Client: Which surface of the target, a desulfoferrodoxin ferrous iron-binding domain-containing protein, does this antibody Fv cover?

The target sequence is: MANEKDLLAGVNVPEDINNPTDTEKKHLPVIDAHDSASIGEPITVTVEVGKLLKHPNEPAHHIEWLDLYEDKLYLARADFTGGKVNPKVTFEICLKKGGTLRAFACCNLHGVWEGDRKINIV

The starting Fv is: VH: QVQLVQSGAEVKKPGASVKVSCKASGYDFTDGAIHWVRQAPGQGLEWMGYIEPENGDTKYNEKFRGKATMTSDTSASTAYMELSSLRSDDTAVYYCARRSLLQSNFLYWGQGTTVTVSS VL: DIVMTQSPSTLSASVGDRVTITCKASQDISDWLAWYQQKPGKAPKLLISDADNLQSGVPSRFSGSGSGTEFTLTISSLQPDDFATYFCQQDRIDPATFGQGTKLEIK

In silico complex, binder last:
Amino acid sequence: MANEKDLLAGVNVPEDINNPTDTEKKHLPVIDAHDSASIGEPITVTVEVGKLLKHPNEPAHHIEWLDLYEDKLYLARADFTGGKVNPKVTFEICLKKGGTLRAFACCNLHGVWEGDRKINIV
Amino acid sequence: QVQLVQSGAEVKKPGASVKVSCKASGYDFTDGAIHWVRQAPGQGLEWMGYIEPENGDTKYNEKFRGKATMTSDTSASTAYMELSSLRSDDTAVYYCARRSLLQSNFLYWGQGTTVTVSS
Amino acid sequence: DIVMTQSPSTLSASVGDRVTITCKASQDISDWLAWYQQKPGKAPKLLISDADNLQSGVPSRFSGSGSGTEFTLTISSLQPDDFATYFCQQDRIDPATFGQGTKLEIK
Repeated sequence: MANEKDLLAGVNVPEDINNPTDTEKKHLPVIDAHDSASIGEPITVTVEVGKLLKHPNEPAHHIEWLDLYEDKLYLARADFTGGKVNPKVTFEICLKKGGTLRAFACCNLHGVWEGDRKINIV
Repeated sequence: QVQLVQSGAEVKKPGASVKVSCKASGYDFTDGAIHWVRQAPGQGLEWMGYIEPENGDTKYNEKFRGKATMTSDTSASTAYMELSSLRSDDTAVYYCARRSLLQSNFLYWGQGTTVTVSS
Repeated sequence: DIVMTQSPSTLSASVGDRVTITCKASQDISDWLAWYQQKPGKAPKLLISDADNLQSGVPSRFSGSGSGTEFTLTISSLQPDDFATYFCQQDRIDPATFGQGTKLEIK
């Protein structure tokens, strides 16, 4: 067996973002938003886990929550009831200074995963 | 495997228009914008703008507003860019490009469409 | 618009050389800088994102560094396939802007 990465040791990211594994595809939060925004303008941001490859969604194995940040600035969190709520949420936010949106999502069995999205400033 | 295939080279006279196509495959066409970038002969690259195929929203570099019109046809998974009132200084290679779902930079590029404007 | 200035405009080098290309931004772009390689008649190819993040399939002899306004692309041991034109690009503030390019030629 190849060396198994400890998914509970810290925040997980793809080893090669251009060629993610199935485990990585199931867990990475994907941030969907327009490529450009003005500072202070309300924008719609959708974060979805399982977009690349569907993640299980049952009480014993599911995505528990996700957080959204603008760089290091905490913006919001959604909690999901396992088996009842798909891990896809839409936020309306205003960018403070422009930067990388960062989403963190927790699988109750496989740890915390980070997905990022840069938004261009108009 | 994501692929962007552009229409062939065009030769036009000043004052004419041209419509360049960019056919996408290997992903859900409504997932993310198609950007257009031009490169005049022996010159660098210039970002022209993008179209969001999901809803038809566009963003133009002000330099190209009124010159370029970006559209898409979701049923054909194809983006278009039309250049109007062509001048000799519109002679360039025009690329379509997109990001992956996972990163911000232009990972995927079309092969380019050469537009030559001459009398 | 943010002006991206590359130096040098042309660089002559031999196989095996270590080469360095510099890119300056007219204002702070944090680490929002990409490097592209372009060969004649071909589309640009993304080499490095976020100033220092090497793309999959790009040889490890390529590396990037910098933040803020000054950035560097380094090729540690030049190979024949590396003779091309290199562009930097900022993608923090619209419109996205590219450097004028650095043509890397065989000596």

Consultant: It covers a patch of loops and a few strand residues. Numbering is sequential along each chain, and antibody residues carry a VH or VL label. VH meets the target's acidic stretch from Asp32 to Ser36, along with Lys51 and the hydrophobic Ile17, Leu28 and Leu52. VL covers Lys118 to Ile121 and reaches the loop around Asn18. All structures and outcomes here are computed, with no experimental confirmation.

Client: Taking the best design so far as the reference, what does the first trial, VL R92L, do?

Consultant: VL Arg92, in CDR-L3, makes a backbone-to-backbone hydrogen bond with target Ile121. Leucine ranks worse, and the complex cannot be modelled reliably. A backbone bond alone does not explain why the side chain matters.

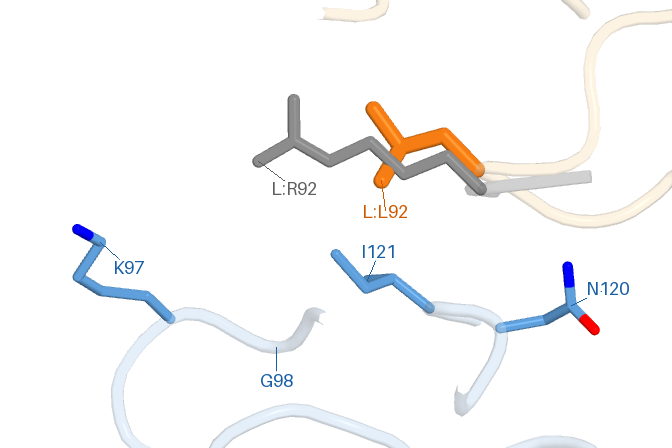
VL R92L is shown near target Lys97, Gly98, Asn120 and Ile121, with the old side chain gray, the new one orange and target residues blue. Only one of the repeated predictions is pictured each time, with dashes for its possible hydrogen bonds; a bond that most other predictions lack is treated as absent in the text.

Client: What about VL Q55S?

Consultant: VL Gln55, in CDR-L2, hydrogen-bonds to target Asn18. The variant ranks about the same, so the reference stays. The shorter serine only grazes Asn18, which suggests that this bond contributes little.

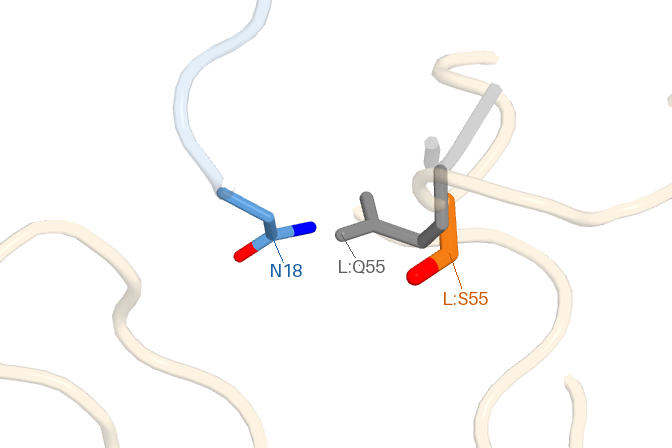
VL Q55S is shown beside target Asn18.

Client: How does VL R92Y fare?

Consultant: This removes the same arginine, whose backbone pairs with target Ile121. The replacement is predicted to impair binding. No dependable bound arrangement emerges, so the cause is uncertain, though tyrosine, like leucine, gives up a flexible, positively charged side chain.

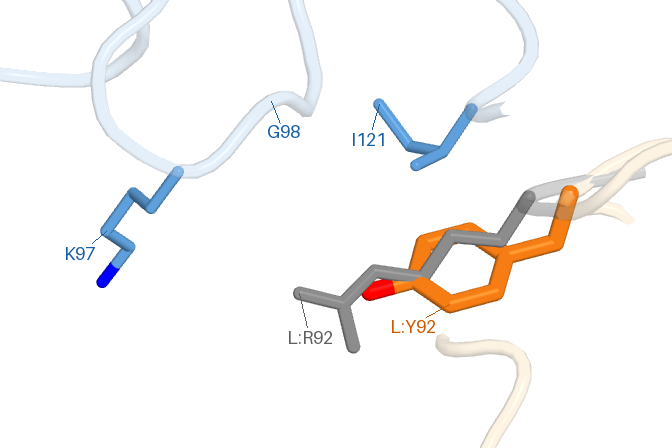
VL R92Y appears with target Lys97, Gly98 and Ile121.

Client: And VH N55D?

Consultant: VH Asn55, in CDR-H2, only brushes target His34. Aspartate ranks better and becomes part of the reference. It hydrogen-bonds to His34, probably because a carboxylate is a stronger acceptor than an amide. VH Glu52 also gains a bond to the backbone of target Asp35, and VH Arg99 is no longer close to the like charge of target Arg117.

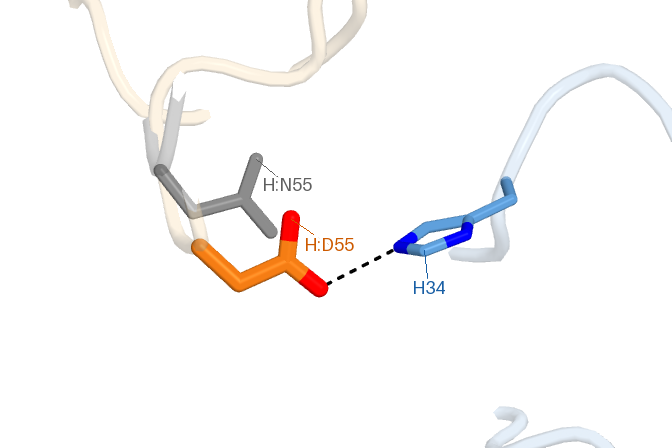
VH N55D is drawn next to target His34.

Client: What happens with VL S56A?

Consultant: In this reference, VL Ser56 of CDR-L2 lies at the fringe of target Asp16, Asn18 and Asn19. The replacement is predicted to be harmless, but brings no gain and is not kept. Alanine just reaches Asn18, and the hydroxyl appears dispensable.

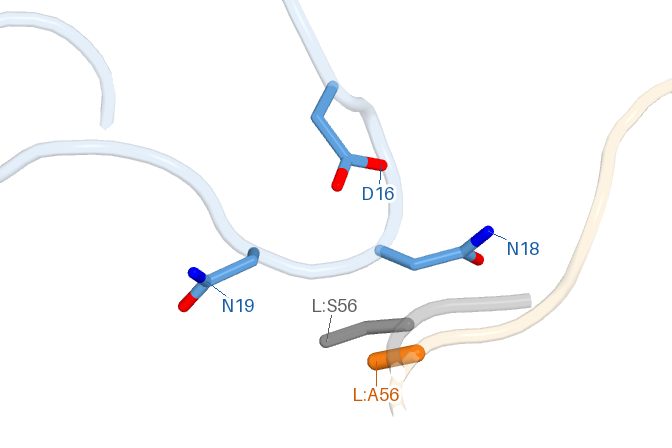
VL S56A is shown with target Asp16, Asn18 and Asn19.

Client: What does VL Q55S do with VH Asp55 in place?

Consultant: VL Gln55 still hydrogen-bonds to target Asn18. Serine again ranks level with the reference, so glutamine stays. This time serine makes the bond itself. A similar result with and without the bond supports a minor role for it.

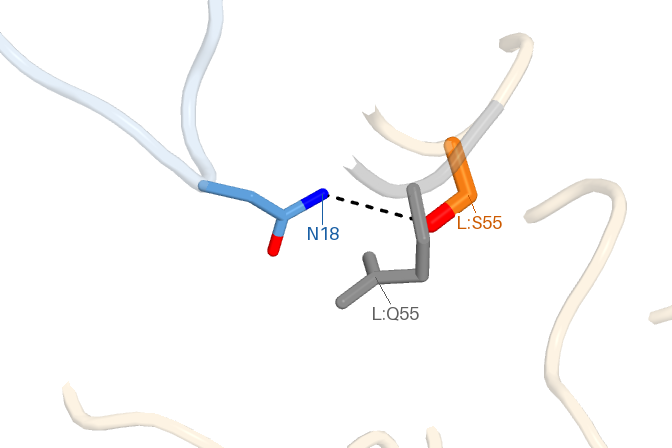
VL Q55S appears alongside target Asn18.

Client: How about VH Q103V?

Consultant: VH Gln103, in CDR-H3, has only glancing contact with target Asn18. Valine is computed to be favorable and is carried forward. It touches Asn18 just as lightly, while VH Arg99 gains a hydrogen bond to the backbone of target Lys118 and again sits near Arg117. Valine's own contacts do not explain the gain; its branched side chain may influence the loop's shape.

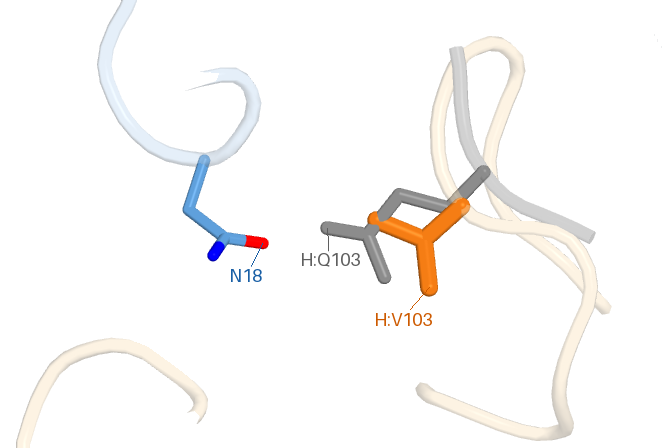
VH Q103V is drawn with target Asn18.

Client: What comes of VH A33V?

Consultant: VH Ala33, in CDR-H1, sits just within reach of target Asp35. This trial ranks far worse, and alanine stays. The Fv cannot be placed on the target with confidence. One possibility is that two extra methyl groups crowd Asp35 or the antibody residues around it.

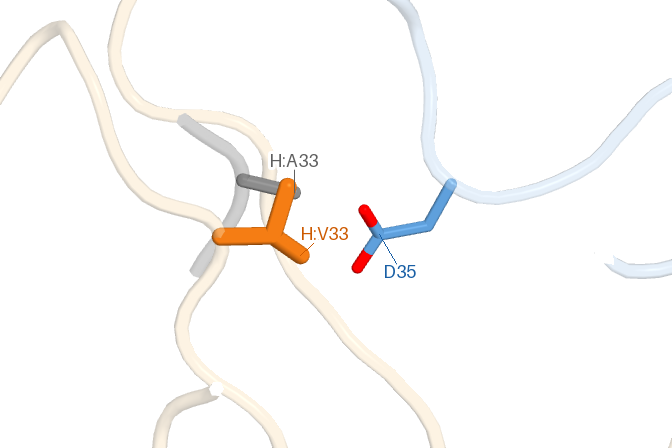
VH A33V is shown near target Asp35.

Client: And VL A96R?

Consultant: VL Ala96, in CDR-L3, has no consistent contact with the target. Arginine is predicted to improve binding and joins the reference. It hydrogen-bonds to target Ser36, Asn120 and the backbone of Asp35, and rests against Asn120. Its length and multiple donors probably bridge a gap that alanine cannot.

Meanwhile, VH Arg99 settles against target Arg117, losing its packing and salt bridge with Asp35 and its bond to the Lys118 backbone. The new contacts seem to outweigh those losses.

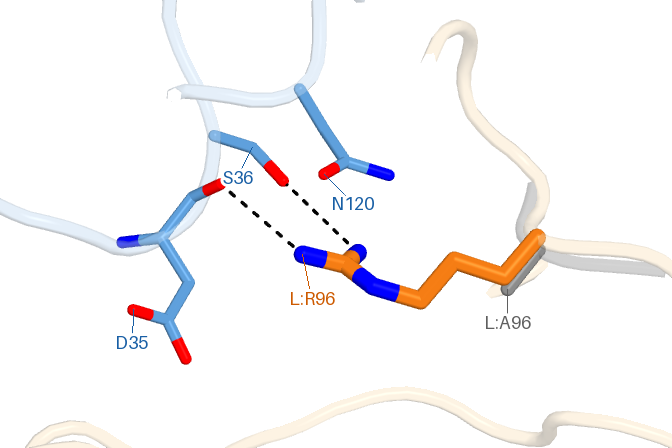
VL A96R appears with target Asp35, Ser36 and Asn120.

Client: What is the effect of VL L54P?

Consultant: VL Leu54, in CDR-L2, skims target Asn18. Proline is computed to be neutral and is not adopted. Its backbone hydrogen-bonds to Asn18, another sign that bonds to this residue matter little.

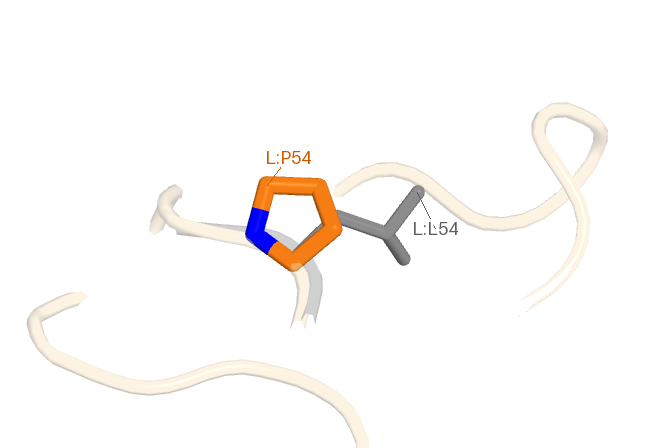
VL L54P is shown with no target residue close enough to draw.

Client: How does VH R99D turn out?

Consultant: VH Arg99, in CDR-H3, now lies against target Arg117 despite their shared positive charge. The replacement is predicted to be harmful, so arginine remains. Aspartate ends up near the negative charge of target Asp35, and VH Leu101 loses its packing with target Leu52. The reversal seems to trade one repulsion for another while costing hydrophobic contact.

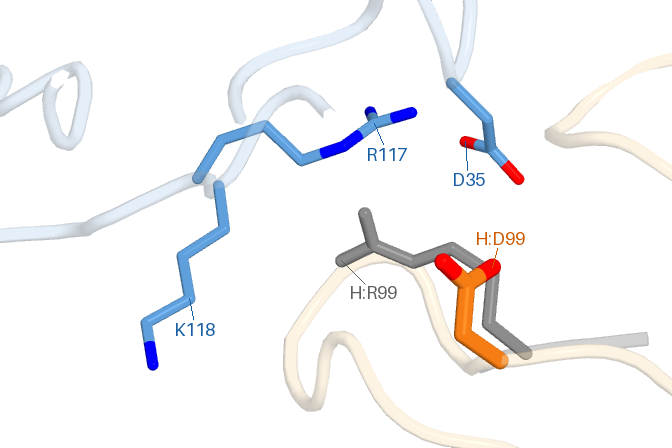
VH R99D is drawn among target Asp35, Arg117 and Lys118.

Client: What about VH E54K?

Consultant: VH Glu54, in CDR-H2, sits near target Asp32, which is also negative. Lysine ranks better and enters the reference. It forms a salt bridge with Asp32, so turning repulsion into attraction is the likely reason. Hydrogen bonds also appear from VL Ser56 to target Asp16 and from VL Arg92 to the backbone of target Gly98.

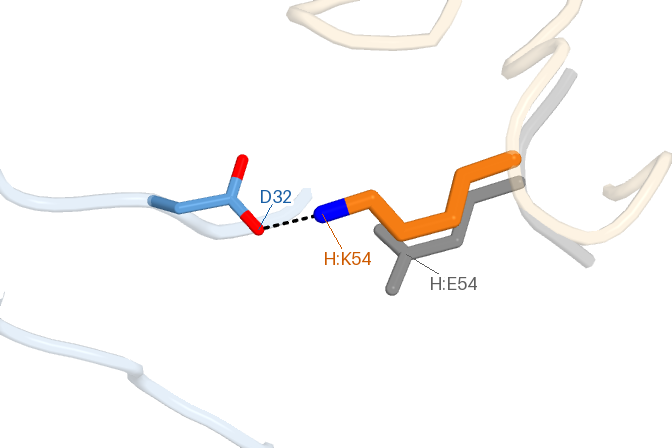
VH E54K is shown beside target Asp32.

Client: What does VH L107A do?

Consultant: VH Leu107, in CDR-H3, makes marginal contact with target Asn18. Alanine ranks about the same, leaving the reference unchanged, and has no persistent target contact. Elsewhere, VH Ser104 bonds to the backbone of target Lys118 and the VL Leu54 backbone to target Asn18, while VL Ser56 loses its bond to target Asp16. The leucine side chain seems to add little at the interface.

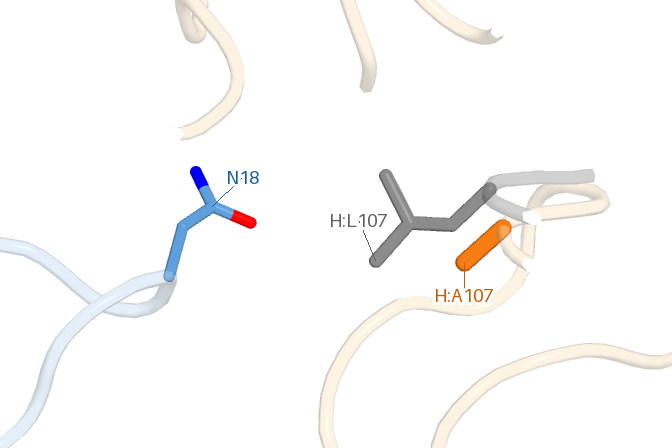
VH L107A appears with target Asn18.

Client: And VL R92S?

Consultant: In this reference, VL Arg92 hydrogen-bonds to the backbones of target Lys97 and Gly98, besides pairing backbones with Ile121. Serine is computed to be unfavorable and is not kept. It retains the Ile121 bond but loses those to Lys97 and Gly98. The VL Leu54 backbone gains a bond to target Asn18, and VL Ser56 loses its bond to Asp16.

Arginine's reach and donor groups may explain why it outranks serine, leucine and tyrosine alike. That is tentative, because those side-chain bonds are not evident in the starting design.

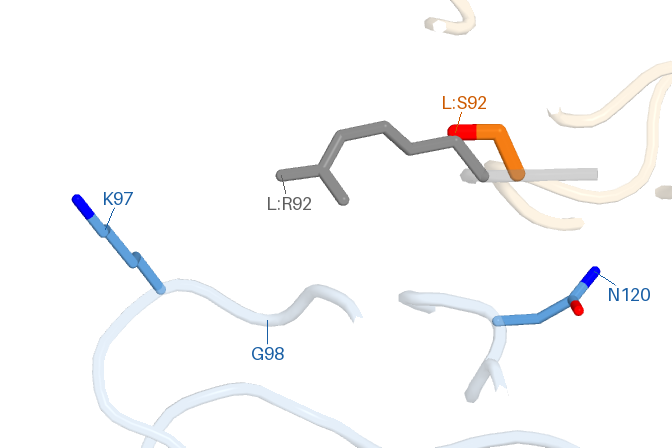
VL R92S is drawn with target Lys97, Gly98 and Asn120.

Client: Which design ranks best overall?

Consultant: The one combining VH N55D, VH Q103V, VL A96R and VH E54K. It ranks far better than the start, and its interface is predicted with confidence.

Its sequence is: VH: QVQLVQSGAEVKKPGASVKVSCKASGYDFTDGAIHWVRQAPGQGLEWMGYIEPKDGDTKYNEKFRGKATMTSDTSASTAYMELSSLRSDDTAVYYCARRSLLVSNFLYWGQGTTVTVSS VL: DIVMTQSPSTLSASVGDRVTITCKASQDISDWLAWYQQKPGKAPKLLISDADNLQSGVPSRFSGSGSGTEFTLTISSLQPDDFATYFCQQDRIDPRTFGQGTKLEIK

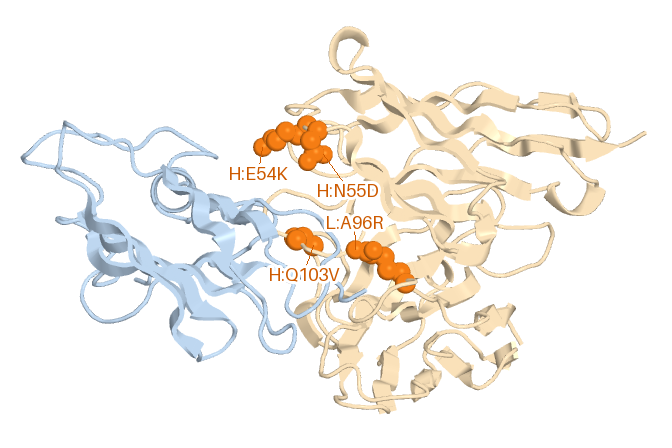
The whole final complex is shown with the target pale blue, the binder pale orange and the side chains that differ from the start as orange spheres.

Client: So what does this target want from a binder?

Consultant: Along the acidic stretch, the predictions favor matching each target residue individually: a positive VH Lys54 for Asp32, but an acceptor, VH Asp55, for His34. They favor long hydrogen-bond donors in CDR-L3, with VL Arg96 spanning target Asp35, Ser36 and Asn120, and VL Arg92 reaching the Lys97 and Gly98 backbones. Valine is preferred to glutamine at VH 103, where in the final design it lies against target Ile17.

Other modelled contacts are untested by replacement. VH Leu101 and Leu102 cover the hydrophobic patch around target Leu52, VH His35 and Tyr50 meet target Asp35, and VL Asp91 and Asp94 bond to target Asn120. VL Asp31 and Asp50 form salt bridges with target Lys118, which VL Trp32 also rests against.

The predictions argue against replacing VL Arg92, putting an acid at VH 54 or VH 99 near the target's aspartates and, judging by valine, enlarging VH Ala33. The CDR-L2 replacements around target Asn18 make little difference to predicted binding.